# Substitutions in a nanobody against a Eubacteriales nucleotidyltransferase domain-containing protein

The target is a nucleotidyltransferase domain-containing protein from Eubacteriales.

Target sequence: MKTMVKAREQAMKRLYGLLELQKDLEQRFDPNQYNIFVFGSYITVNYIEGVSDIDVAVYTEDFDLYKKISLYIEEYFEKRQVKSDIFRIFISYDTAGWP

Starting nanobody: QVQLVESGGGLVQPGGSLRLSCAASGFTYNSLFDNWVRQPPGKGLEWVSGIFSLISKTVYADSVEGRFTIIRDNDKKMVYLQMTSLKTEDTAVYYCAKDRRILLGRGLTVVLPGSEGQGTQVTVSS

All structures and binding effects here are computed predictions, not measurements.

1. The first trial changes F to M at position 52, G to R at position 107 and L to H at position 108 of the binder. Predicted binding strength seems far lower than for the starting design, which is retained. Originally, binder F52 rests against target F39 and F87, G107 shares a backbone hydrogen bond with target I36, and L108 meets target L21, Q22 and I36. The variant cannot be placed reliably. Bulky or polar groups may disturb this close fit, but no single substitution can be blamed.

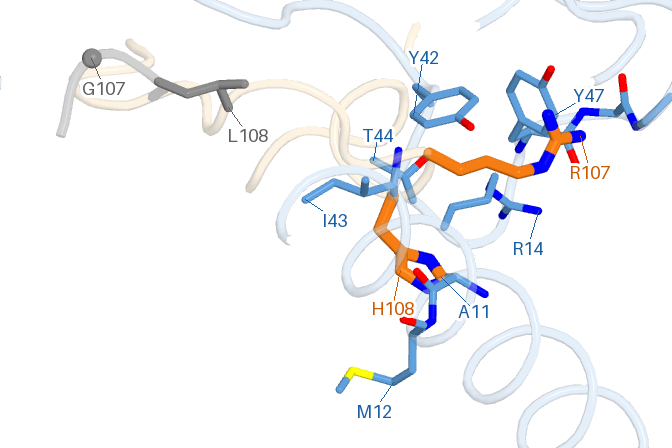
G to R at position 107 and L to H at position 108, overlaid on the earlier pose near target Y42, I43 and Y47, with old side chains gray, new ones orange and target residues blue. Here and below, any dashes link polar atoms that lie close in one sampled model; only those that persist from model to model count as bonds in the text.

2. Judged against the starting design, V to L at position 111 confers greatly improved predicted binding and is carried forward. Both residues touch target F37 and F39 and hydrogen-bond, backbone to backbone, with target V38. Leucine reaches farther, so it may fill the space beside the aromatic rings better. Elsewhere, binder F52 trades target F87 for F37.

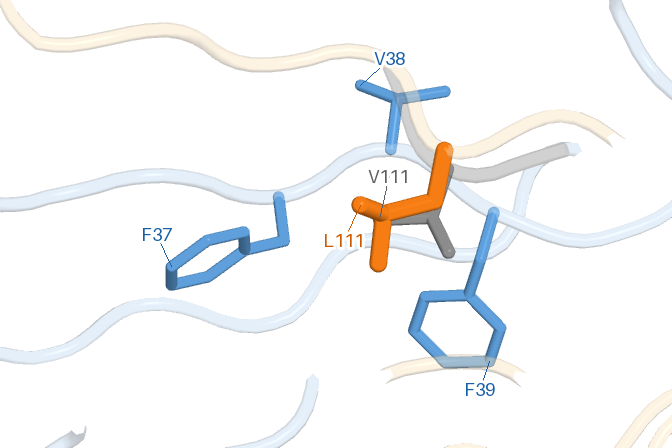
V to L at position 111, beside target F37, V38 and F39.

3. As I read the prediction, combining F to Y at position 33, V to T at position 59 and R to V at position 101 is a non-event for binding, and the best design so far stands. Binder Y33 keeps its contact with target F39 and adds a hydrogen bond to the target G40 backbone. Binder T59 covers target F39 and G40 as valine does, while position 101 gives up a glancing touch on target Y93. The effects may be small, or they may cancel.

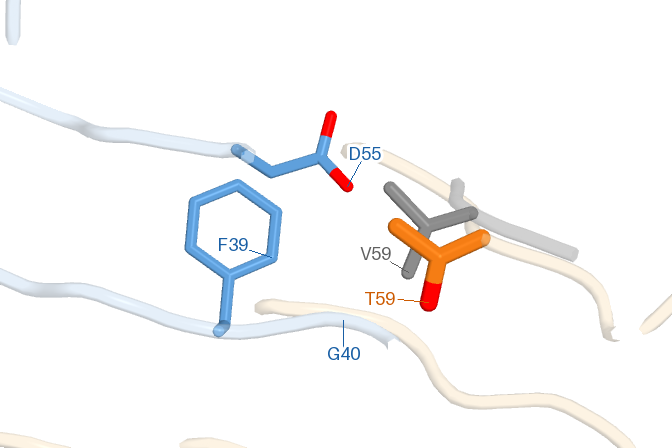
V to T at position 59, beside target F39, G40 and D55.

4. With L to F at position 32, L to I at position 54 and V to Y at position 59, computed binding comes out far weaker, and the set is dropped. Binder positions 32 and 54 keep their partners, and Y59 gains a hydrogen bond to target D55. However, binder W47 loses target G40 and S41, and binder F52 loses target F37. The added rings may be displacing their neighbours.

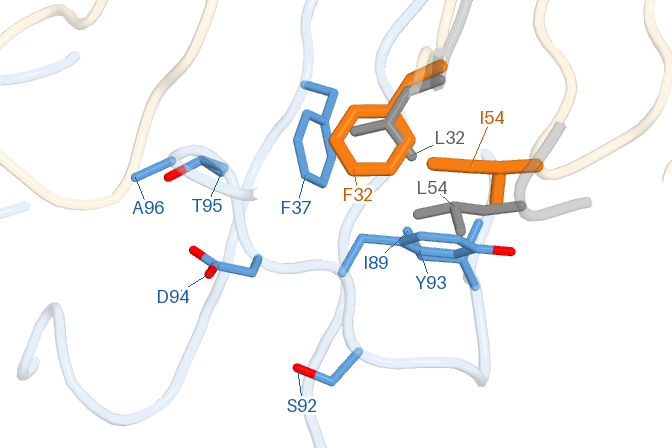
L to F at position 32 and L to I at position 54, near target F37, I89 and Y93.

5. If the binder takes on K to F at position 57, its engagement is expected to be severely impaired, so lysine stays. Lysine lies against target F39 and F87, whereas phenylalanine meets target F87 and I89. The binder shifts, and its W47 loses a backbone hydrogen bond to target N46. A flexible chain may fit this aromatic surface better than a rigid ring.

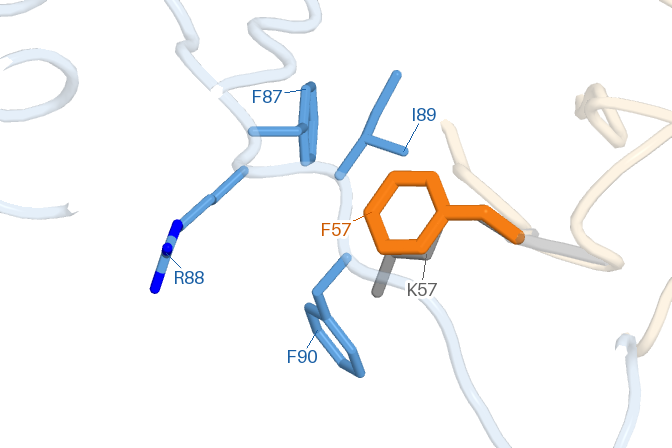
K to F at position 57 near target F87 and I89, with the old binder overlaid on the new pose.

6. This trial combines V to T at position 59, R to V at position 101 and R to P at position 106. Modelled binding strength seems far lower than for the best design so far, and none is kept. Binder P106 retains the backbone hydrogen bond to target Q22 but cannot make arginine's salt bridge to target E26. That makes proline the main suspect, although the apparent tolerance of the other two substitutions in trial 3 could depend on binder Y33.

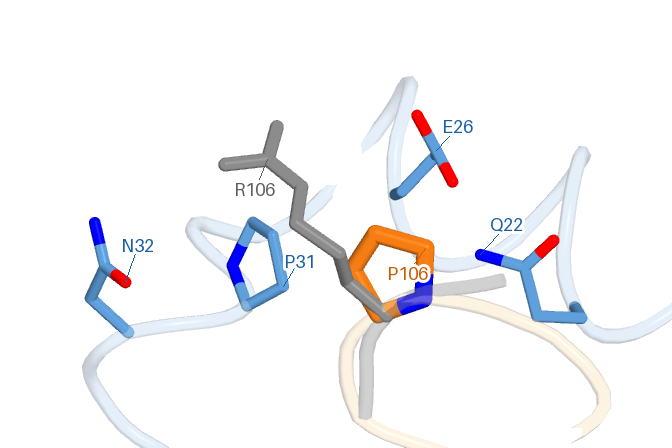
R to P at position 106, beside target Q22, E26 and P31.

7. Judged against the best design so far, G to Q at position 105 confers greatly diminished predicted binding and is discarded. Glycine only grazes target Q22, while glutamine presses on L19 and Q22 of the target helix. The binder moves, and its distant W47 and F52 lose contacts, suggesting that the original pose has little room for this side chain.

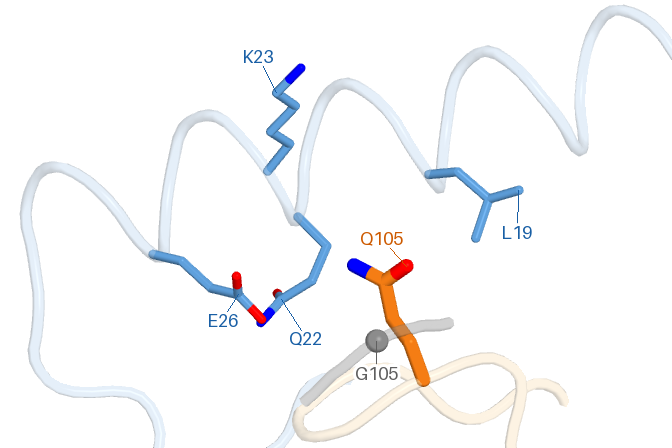
G to Q at position 105, beside target L19, Q22 and K23.

8. The way I see it, L to Y at position 32 is a predicted loss for binding, so leucine remains. Leucine touches target F37 and Y93, but tyrosine keeps only F37. The pose changes, drawing binder W47 away from target G40, S41 and N46. The ring may be too large for this site.

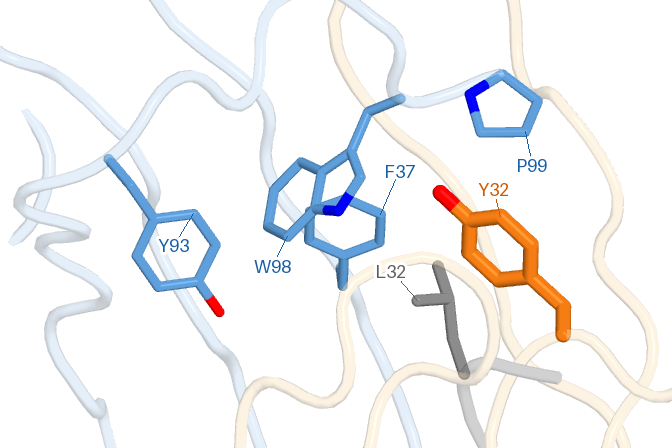
L to Y at position 32, near target F37, Y93 and W98.

9. With L to V at position 32, L to F at position 104 and L to P at position 111, modelled binding comes out far weaker, and all three are set aside. No dependable pose shows the new contacts. Proline lacks an amide hydrogen and could break the backbone pairing with target V38, while phenylalanine could crowd the target helix that binder L104 rests on. The trial cannot separate these possibilities.

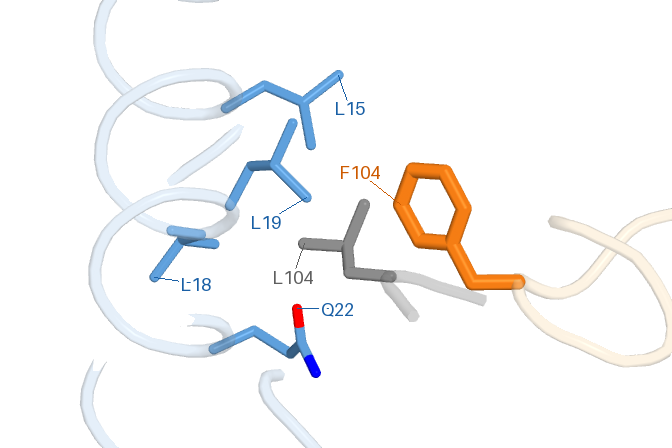
L to F at position 104, overlaid on the earlier pose beside target L15, L18, L19 and Q22.

10. If the binder takes on L to W at position 104 alone, its engagement is predicted to be severely impaired, and leucine is kept. Binder L104 nestles among L15, L18, L19 and Q22 of the target helix, whereas the tryptophan variant has no reliable placement. Both side chains are hydrophobic, so size and shape probably decide the matter.

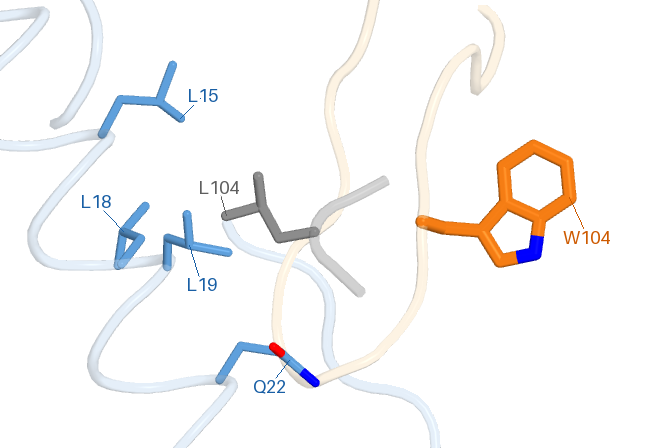
L to W at position 104, overlaid on the earlier pose beside target L15, L18, L19 and Q22.

11. For T to Y at position 109, computed binding strength seems lower than for the best design so far, so threonine stays. Tyrosine preserves the backbone hydrogen bonds to target I36 and V38, still touches target F37, and also reaches target N35. Yet binder F52 loses target F37, and binder K57 loses target F39. Those rearrangements may outweigh the local gain.

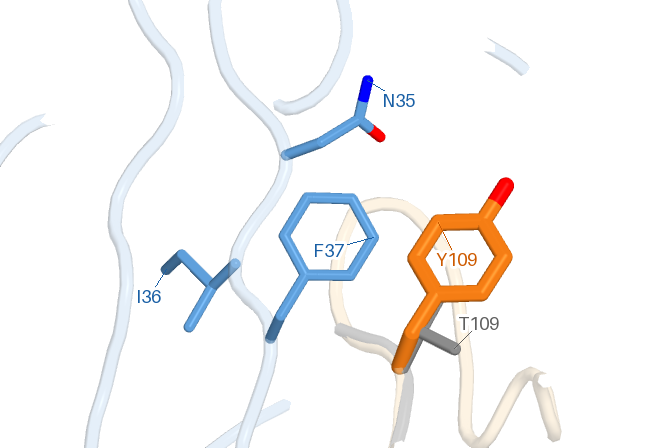
T to Y at position 109, beside target N35, I36 and F37.

12. Judged against the best design so far, Y to L at position 29, R to P at position 106 and L to P at position 111 together confer greatly diminished predicted binding, and are dropped. Binder Y29 has no lasting contact to lose, but the prolines replace residues that bond with target E26 and V38. Each proline also appears in an earlier, much weaker variant. They are plausible causes, though no trustworthy pose is available to check.

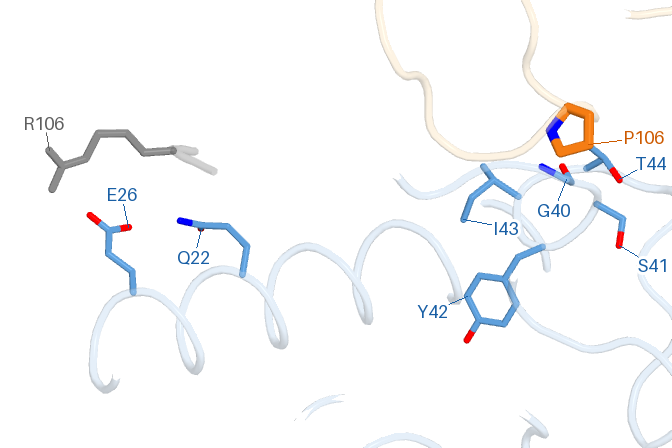
R to P at position 106, overlaid on the earlier pose with target Q22, E26 and G40 to T44.

13. As I read the model, N to S at position 30 makes no real difference to predicted binding, and it is not adopted. Asparagine has no consistent target partner, while serine touches target A96. This added contact appears to be worth little.

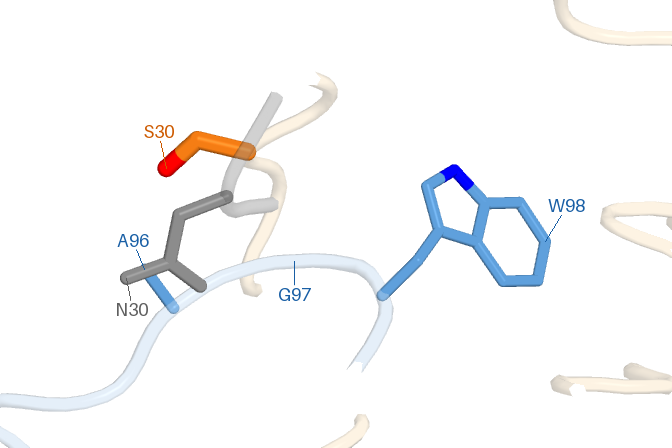
N to S at position 30, near target A96, G97 and W98.

14. With F to H at position 52, predicted binding comes out far weaker, so phenylalanine remains. Binder F52 sits against F37, F39, A57 and I89 on the target's strands, and histidine keeps only I89. A smaller, more polar ring probably covers this hydrophobic patch poorly.

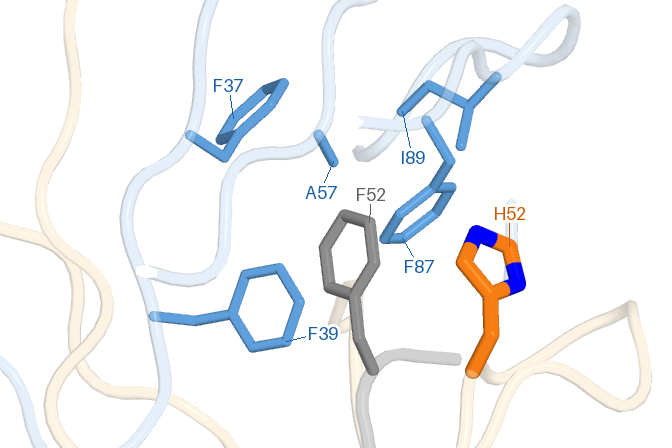
F to H at position 52, among target F37, F39, A57, F87 and I89.

15. If the binder takes on L to I at position 32, its engagement is expected to be enhanced, and this becomes the best design so far. Isoleucine keeps target F37 and gives up target Y93, as tyrosine does in trial 8, but here the pose holds. The contacts alone do not explain the gain.

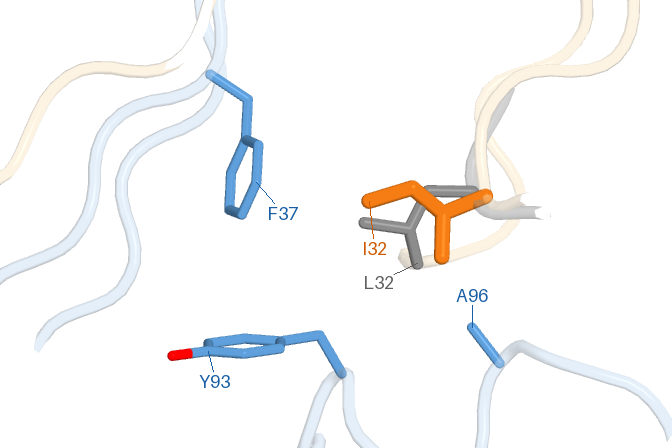
L to I at position 32, near target F37, Y93 and A96.

16. This trial combines Y to K at position 29, F to Y at position 33 and L to V at position 112. Predicted binding strength seems higher than for the best design so far, and all three are kept. Binder K29 brushes target W98, where tyrosine has no steady contact, and binder V112 takes over leucine's contact with target I43. Binder Y33 again adds a hydrogen bond to the target G40 backbone. The same bond accompanies no net gain in trial 3, so the credit belongs to the set.

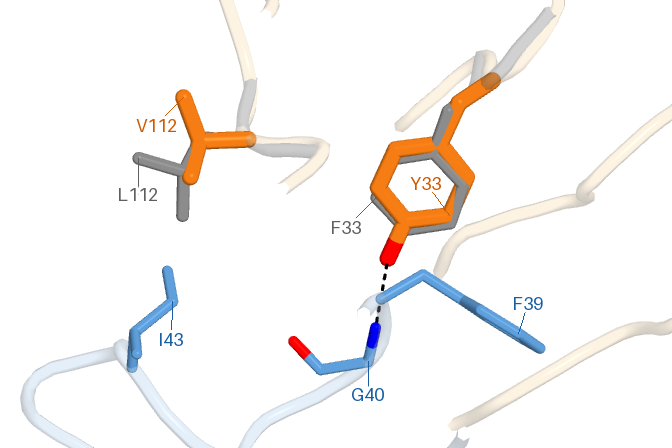
F to Y at position 33 and L to V at position 112, beside target F39, G40 and I43.

The best design overall is the trial 16 variant, which is predicted to bind far better than the start. It differs from the start in carrying K29, I32, Y33, L111 and V112.

Final nanobody: QVQLVESGGGLVQPGGSLRLSCAASGFTKNSIYDNWVRQPPGKGLEWVSGIFSLISKTVYADSVEGRFTIIRDNDKKMVYLQMTSLKTEDTAVYYCAKDRRILLGRGLTVLVPGSEGQGTQVTVSS

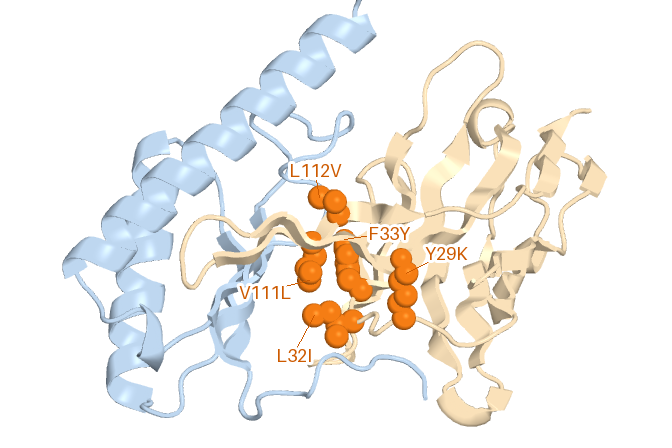
The final complex, with the target pale blue, the binder pale orange and the side chains that differ from the start as orange spheres.

Against this target, the predictions favor a binder whose positions 107, 109 and 111 pair through their backbones with the target strand at I36 and V38. Threonine is preferred to tyrosine at 109, and leucine to valine at 111. Beside this pairing, they favor leucine at 104 against the target helix, glycine at 105 and probably arginine at 106, with aliphatic residues at 110 and 112 resting on target I43.

On the target's aromatic face, the predictions favor binder phenylalanine at 52, flexible lysine at 57 and isoleucine at 32. Tyrosine fits at 33, and binder W47 holds the target loop from G40 to N46. They argue against extra bulk at 32, 104, 105 and 109, histidine at 52, phenylalanine at 57 and, less certainly, proline at 106 or 111. They also caution against gaining a local contact at the cost of shifting the whole binder.